User: My starting design is an antibody Fv against an O-methyltransferase. How does it sit on the target?

Target: MRRQPLSPLSFSDETHRTLHIMEKYQPLLKQLEKTATQYTNIAPENGQFLSILIGAIKAQNVLEVGTSNGYSSIWIAAALKKTGGRLITLEFDPTRAAEAEAHLQEVGLDGIVEVRVGNALDEIPKCDATFDLVFLDAEKSEYRRYLELVLPNIRSGGLIVADDTVTMRDEMPDYIEYVFNTPTLHSVDIPLDDGVILSYKTDPFCSITC

Starting design: VH: QVQLQESGPGLVKPSETLSLTCTVSGFSVSSGELHWVRQAPGKGLEWLGVIYGSGVTDYNTPFTSRLTISVDTSKNQFSLKLSSVTAADTAVYYCAREKQDAFEHWGQGTLVTVSS VL: EIVLTQSPDFQSVTPKEKVTITCRASQSVHNFLHWYQQKPDQSPKLLIKHASTLESGIPSRFSGSGSGTDFTLTINSLEAEDAATYYCQQSLNLPWTFGQGTKLEIK

The predicted pose of the binder on its target:
């Protein structure tokens, strides 16, 4: 059923257009979607999902592990622009990192994104920030290692989003065991695109029901 | 060569609707982020709103009930309508093209006076 | 709404001197801060985007610096044609807002 305000004859109501901040980025996002398989980019709905989470928790600091050509970085950074936050994104391949930086510059988001080139296992410990959300989308067999390294720097109440958890599940059995059995992590499988696991970090002095 | 040019009546009576058109050349109105900005005589700049290539709009809060920005792709124009005007709406009105969050190109501006 | 406060409101300056204009944001805007020059009876003209990136065609005596809440526009070796009003503008959040302006005059 369609929501009816009285419809002004236009749909310019701010509440109806809650996603319009992304409008200015759509031309570049659509262009990058044409090469999504080559760069192993997330689907547009996964970008939208991340954007919604960032808005909902008013995230100020986000870590992305796996930049590729910057497709998901644009989704995340555009949402952070609204919250006033920043993104650190880690990419092993310096050629892909340079492509990501160029795309972020093209749309004016480079000022809230720091692209770091290197092995994520080496770069995560160098991050001197408390993160509200961590997005894992790099080497699937290393997801547990990535999370263990960053977990002390994720705030209580922070979120972890792991991508490809259905289609690549056999490559991350230790991550699956970890996030579903660690008492301070509350996790759920979400059947979005190639699968997502969303995890919530609780205060170690608080019960699951807090 | 990107150019923007405002046009419309220079005098509008109180309570009526201010209506301006920006004619654009050097790019398509459907491919850009297009803004209206105004400046009361002797005062600073005030952002009014934006229309995106998709037709989606965002308006500055005091204007949400009175302002309409629209596009005419066949004429490569976009327009502003501000209803129920008062003397406080007397200003130079600029159309501007945004690139990377900054106003790279501006029209020359048109003065609109609201007076009985 | 993010308020931008410029300092000073007015400044009278001798040619060839260095001029510094500041802009302070009521909350962090990262580098989403831009500078414009407006001469009498003219449209604003973009000078600096994203705090420090000089726009094409703008003389190199203009520079911008800062991030977060405190920003500076610098004119090294002021020229007579630089007499104008200068505005900062933030693009972090809607509504986009401008500073109140800084008028530079030549002594």
């Amino acid at each position: 059923m369609r929501r009816q305000p009285l419809s002004p004859l236009s749909f310019s109501d701010e509440t109806h257009r809650t996603l319009h901040i992304m409008e200015k980025y759509q031309p570049l996002l659509k262009q990058l979607e044409k090469t999504a398989t080559q760069y192993t980019n997330i689907a547009p709905e996964n970008g939208q999902f991340l954007s919604i989470l960032i808005g909902a928790i008013k995230a100020q600091n986000v870590l992305e592990v796996g930049t590729s050509n910057g497709y998901s970085s644009i989704w995340i950074a555009a949402a952070l622009k609204k919250t006033g936050g920043r993104l650190i994104t880690l990419e092993f391949d310096p050629t892909r990192a340079a492509e990501a930086e160029a795309h972020l510059q093209e749309v004016g988001l480079d000022g809230i994104v720091e692209v770091r080139v290197g092995n994520a296992l080496d770069e995560i410990p160098k991050c001197d920030a408390t993160f509200d959300l961590v997005f894992l989308d790099a080497e699937k067999s290393e997801y547990r290692r990535y999370l263990e390294l960053v977990l002390p720097n994720i705030r209580s109440g922070g979120l972890i989003v792991a991508d490809d958890t259905v289609t690549m599940r056999d490559e991350m059995p230790d991550y699956i065991e970890y996030v579903f059995n660690t008492p301070t992590l509350h996790s759920v499988d979400i059947p979005l695109d190639d699968g997502v696991i969303l995890s919530y970090k609780t205060d170690p002095f608080c019960s699951i029901t807090c | 060569q990107v150019q923007l040019q405002e046009s419309g009546p220079g005098l509008v009576k109180p309570s009526e609707t201010l209506s301006l058109t920006c004619t654009v050349s050097g790019f398509s109105v459907s491919s850009g982020e297009l803004h209206w900005v105004r400046q009361a005589p002797g005062k600073g700049l005030e952002w009014l709103g934006v229309i995106y290539g998709s037709g989606v709009t965002d308006y500055n809060t005091p204007f949400t009930s009175r302002l309409t920005i629209s596009v005419d792709t066949s004429k490569n124009q976009f327009s502003l309508k501000l209803s129920s005007v008062t003397a406080a709406d007397t200003a130079v009105y600029y159309c501007a093209r945004e690139k990377q969050d900054a106003f790279e190109h501006w029209g020359q501006g048109t003065l609109v006076t609201v007076s009985s | 709404e993010i308020v931008l406060t410029q300092s000073p409101d007015f400044q009278s300056v001798t040619p060839k001197e260095k001029v510094t204009i500041t802009c302070r944001a009521s909350q962090s805007v990262h580098n989403f801060l831009h500078w414009y020059q407006q001469k009498p009876d003219q449209s604003p003209k973009l000078l600096i985007k994203h705090a420090s990136t000089l726009e094409s065609g703008i003389p190199s005596r203009f520079s911008g610096s800062g991030s977060g809440t405190d920003f500076t526009l610098t004119i090294n070796s002021l020229e007579a044609e630089d007499a104008a009003t200068y505005y900062c503008q933030q693009s972090l959040n809607l509504p986009w807002t401008f500073g109140q302006g800084t008028k530079l005059e030549i002594k």

Reply: All structures and binding outcomes here are computer predictions, not measurements. Numbering is sequential along each chain, and binder residues carry the label VH or VL.

The Fv covers a largely helical patch with two target lysines. K24 forms salt bridges with VH E98 and VH D101 and lies against VH E33 and VH Y52. K81 also pairs with VH D101, hydrogen-bonds to the backbone of VL S91, and rests against VL F32 and VL L92. CDR-H2 meets target H20 and E23, while VL H30 reaches the target loop around G84.

User: What does VL H30Y do?

Reply: It ranks worse. The CDR-L1 histidine hydrogen-bonds to the backbone of target G84 and G85 and touches R86 and I112. With tyrosine, no reliable pose emerges. The larger ring may fit poorly against that loop.

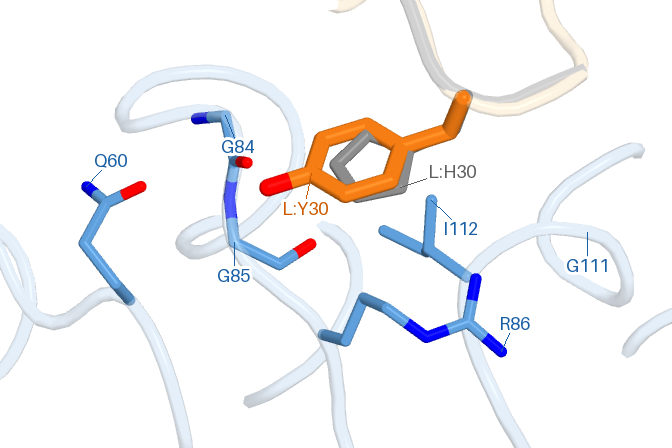
VL H30Y is laid onto the earlier pose near target G84, G85, R86 and I112, with the old side chain gray, the new one orange and the target's residues blue. These views use one predicted model apiece and draw its polar contacts as dashes; the text counts only contacts that most of the models share.

User: And VH E33L, in CDR-H1?

Reply: Predicted binding is greatly improved, and this variant becomes the working design. Both side chains lie against target K24, so the contacts alone don't explain the gain, though the pose shifts. The glutamate makes no salt bridge, and two other acids already serve K24, so shedding a surplus charge may help.

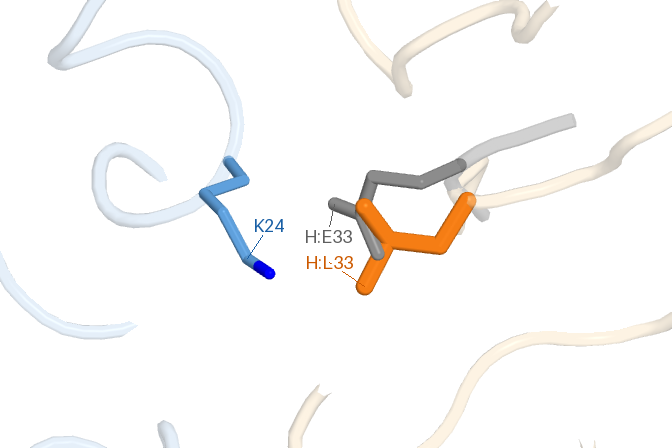
VH E33L is shown beside target K24.

User: What about VL S91R, in CDR-L3?

Reply: The calculation strongly disfavors it. The serine's backbone hydrogen-bonds to target K81, whereas the arginine variant cannot be placed with confidence. A long, positive side chain plausibly suffers both crowding and repulsion near the target's lysines.

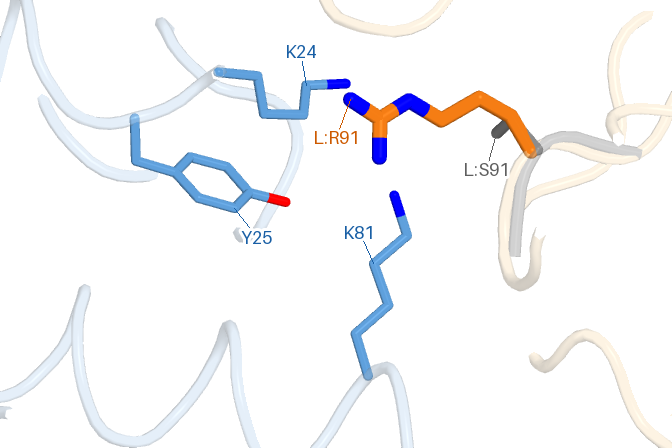
VL S91R is overlaid on the earlier pose with target K24, Y25 and K81.

User: How does VH D101N fare?

Reply: It ranks far worse. This CDR-H3 aspartate bridges target K24 and K81, and with asparagine the binding geometry becomes uncertain. Since the amide keeps roughly the same shape, the negative charge is probably what matters.

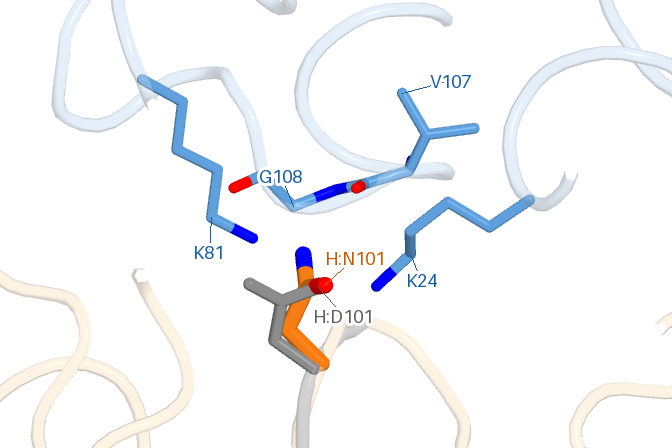
VH D101N is placed on the earlier pose with target K24, K81, V107 and G108.

User: What happens with VH E98D+Q100A?

Reply: The predicted effect is positive, and both CDR-H3 edits join the working design. The shorter acid keeps the salt bridge to target K24. Alanine gives up the glutamine's hydrogen bond to the backbone of target Q105 and only grazes K24 and Q105 through G108. As the pose shifts, VL N93 gains a hydrogen bond to target K82, and VL H30 loses its bond to the G84 backbone. Shorter side chains may let the loop settle better, but neither edit can be credited alone.

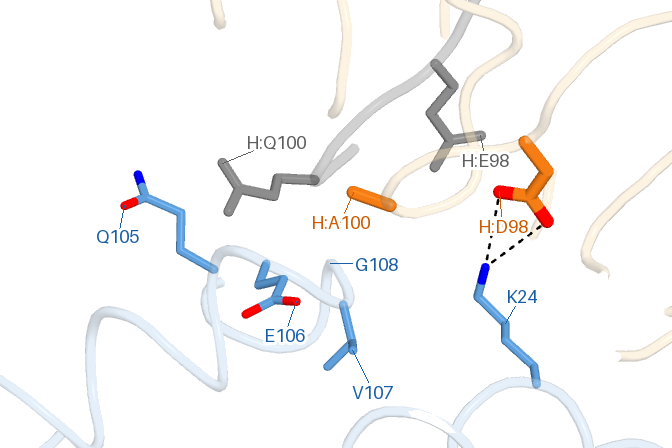
VH E98D+Q100A is shown with target K24 and Q105 through G108.

User: And VH S54K, in CDR-H2?

Reply: Predicted binding is reduced. Serine hydrogen-bonds to target E23, while lysine ends up near target K30, where like charges probably repel. The bond from VL N93 to target K82 also disappears.

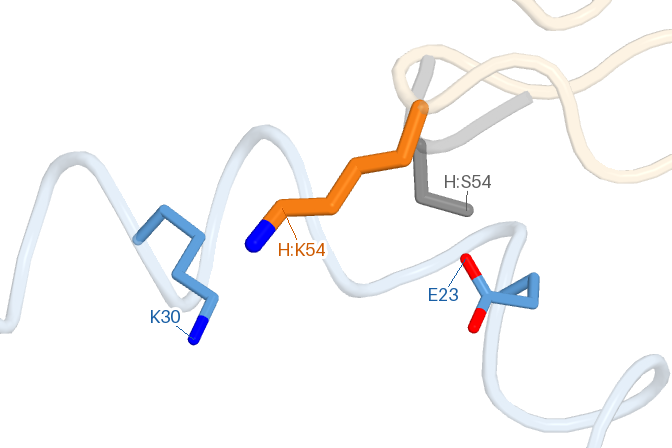
VH S54K is shown with target E23 and K30.

User: What comes of VH V56Q + VL L92Y?

Reply: The predicted effect is strongly negative. The valine sits against target H20 and E23, and the leucine against K81, but the variant has no dependable pose. Added polarity at one site or bulk at the other could spoil that packing, and the two effects cannot be separated.

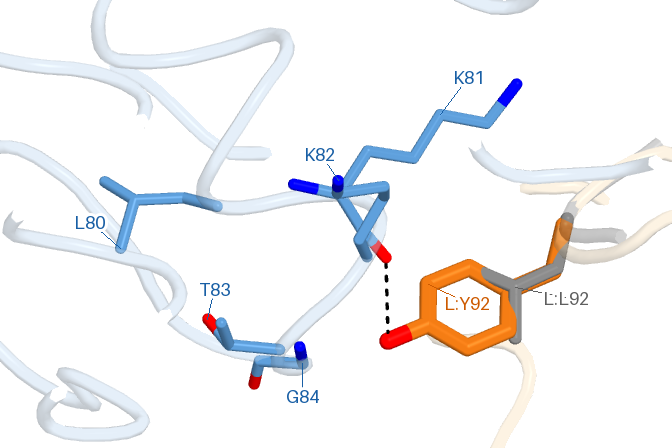
VL L92Y is shown with target L80 through G84.

User: How about VL H30N?

Reply: Predicted binding is essentially unchanged, so the working design keeps histidine. In that design the ring simply rests against target G84, and asparagine brushes G84 and I112. With the backbone hydrogen bonds already gone, there may be little to lose.

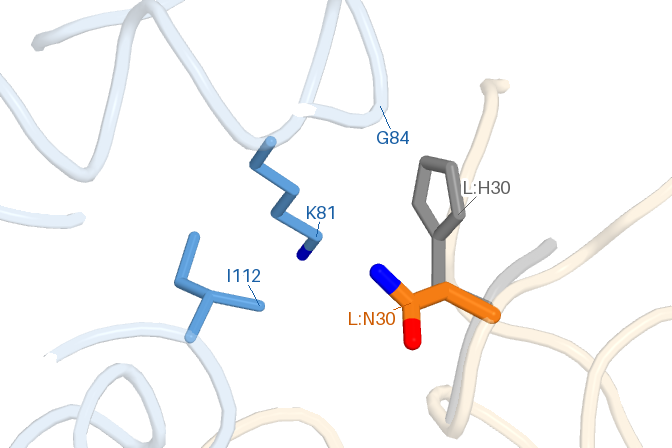
VL H30N is shown near target K81, G84 and I112.

User: What does VH Y52R + VL F32N do?

Reply: The pair ranks far worse. The tyrosine lies against target E23 and K24, and the phenylalanine against K81 and I112. Without them, no trustworthy pose is found. Aromatic rings suit the hydrocarbon stems of lysines, so lost packing is a likely cause, though either edit could be responsible.

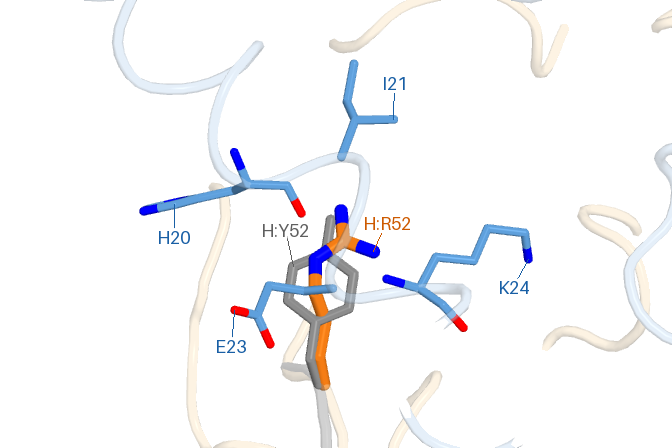
VH Y52R is laid onto the earlier pose with target H20, I21, E23 and K24.

User: And VL S91E?

Reply: It is disfavored by the calculation. In place of the serine's backbone bond to target K81, glutamate forms a salt bridge with K24 and contacts M22, in a different pose. The new charge pair apparently doesn't make up for leaving the earlier arrangement.

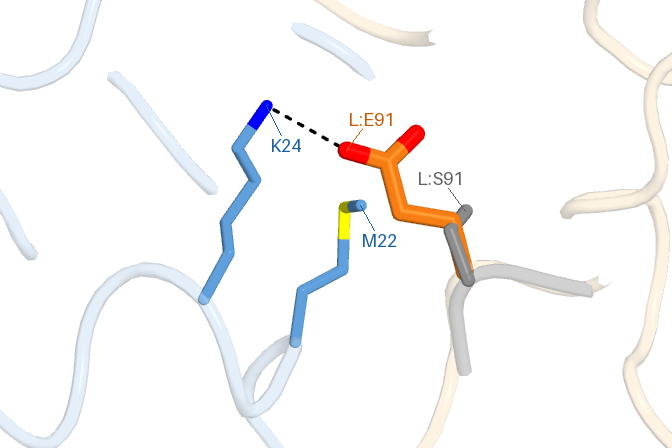
VL S91E is shown with target M22 and K24, with the old binder laid onto the new pose.

User: What about VH Y59Q + VL S91K?

Reply: Predicted binding is sharply reduced. The tyrosine has no consistent target contact, the serine has its backbone bond to target K81, and the variant's placement is uncertain. The arginine result makes the lysine the likelier cause, but an indirect effect of VH Y59Q remains possible.

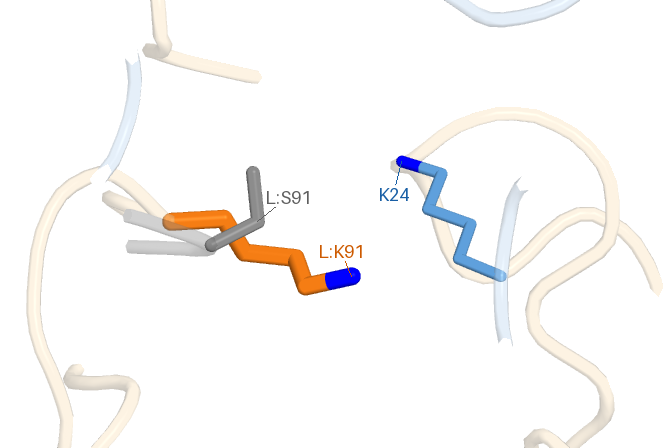
VL S91K is shown with target K24.

User: How does VH V56Y compare?

Reply: It ranks worse. Tyrosine touches target H20 and E23 just as valine does, but VL N93 loses its hydrogen bond to target K82. The extra bulk finds no new partner and may disturb the fit elsewhere.

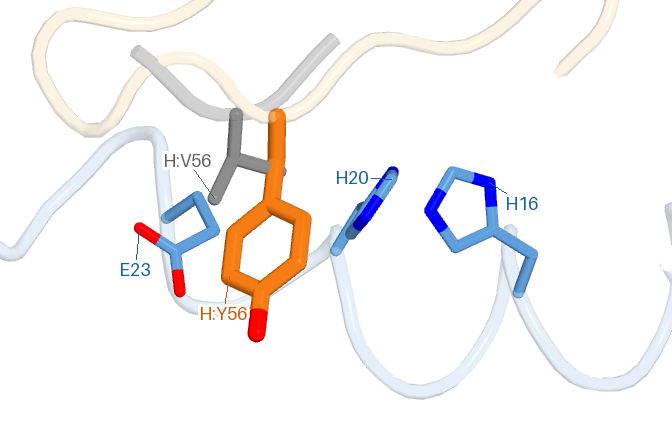
VH V56Y is shown with target H16, H20 and E23.

User: And VL L94K?

Reply: It is heavily disfavored. The CDR-L3 leucine only skims target R17, yet with lysine no reliable pose remains. Losing so light a contact hardly explains this, although repulsion from R17 might.

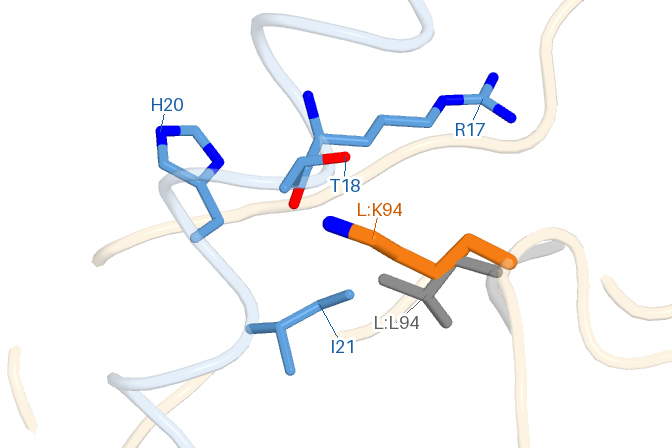
VL L94K is overlaid on the earlier pose with target R17, T18, H20 and I21.

User: What does VH L33N do?

Reply: It ranks better and enters the working design. Asparagine keeps the leucine's contact with target K24 and adds a hydrogen bond to its backbone as the pose shifts. The position seems to prefer a neutral side chain, especially one that can also hydrogen-bond.

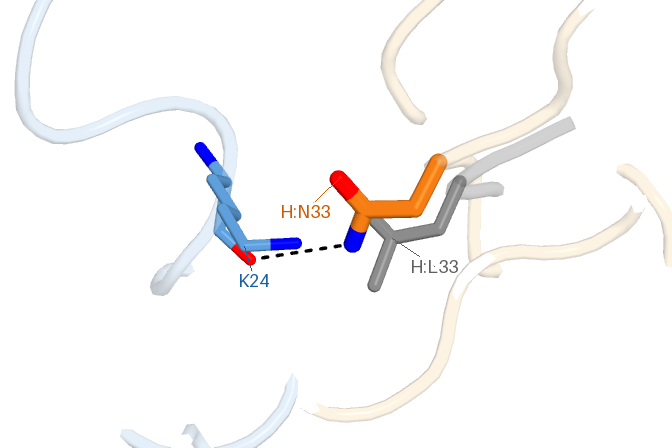
VH L33N is shown beside target K24.

User: What happens with VH S54K + VL S91N?

Reply: The predicted effect is strongly negative. The VH serine hydrogen-bonds to target E23 and the VL serine's backbone to K81, while the variant cannot be confidently positioned. VH S54K alone costs less, which suggests that asparagine adds harm, but that comparison comes from an earlier working design.

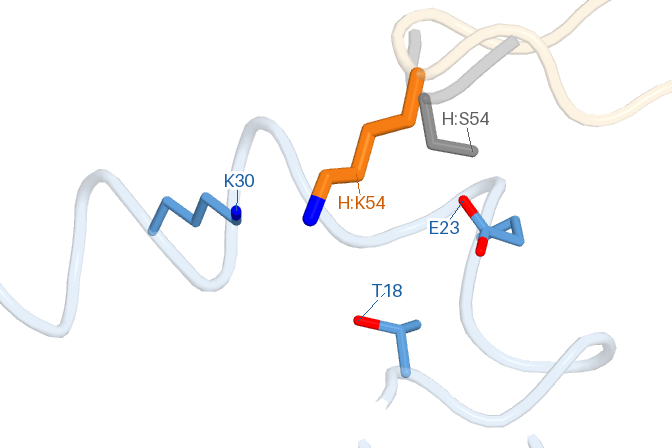
VH S54K is placed on the earlier pose with target T18, E23 and K30.

User: Which design is best overall?

Reply: The one carrying VH E33N+E98D+Q100A, with VL unchanged. It ranks far better than the start, and its predicted interface is confident.

Final design: VH: QVQLQESGPGLVKPSETLSLTCTVSGFSVSSGNLHWVRQAPGKGLEWLGVIYGSGVTDYNTPFTSRLTISVDTSKNQFSLKLSSVTAADTAVYYCARDKADAFEHWGQGTLVTVSS VL: EIVLTQSPDFQSVTPKEKVTITCRASQSVHNFLHWYQQKPDQSPKLLIKHASTLESGIPSRFSGSGSGTDFTLTINSLEAEDAATYYCQQSLNLPWTFGQGTKLEIK

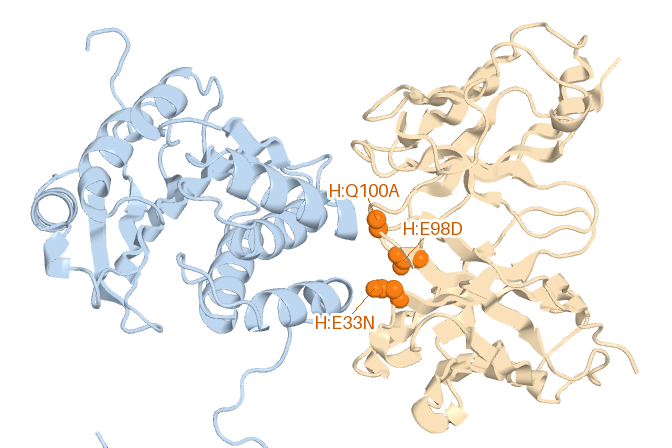
The whole final complex is shown with the target pale blue, the binder pale orange and the side chains that differ from the start as orange spheres.

User: So what does this target want from a binder?

Reply: The predictions favor acids facing its two lysines: VH D101 bridging K24 and K81, and VH D98 pairing with K24. Nearby they favor neutral VH N33, bonded to the K24 backbone, and, in combination with VH D98, a small VH A100 against target V107.

They also favor keeping the packing of VH Y52, VL F32 and VL L92, though that evidence comes only from paired edits. Compact side chains suit VH S54 at target E23, VH V56 at H20 and E23, and VL S91 at K81. VL H30 tolerates asparagine.

The calculation disfavors neutralizing VH D101, enlarging VL S91, placing tyrosine at VL H30 or VH V56, and adding positive charge at VH S54, VL S91 or VL L94, all of which lie near basic residues of the target.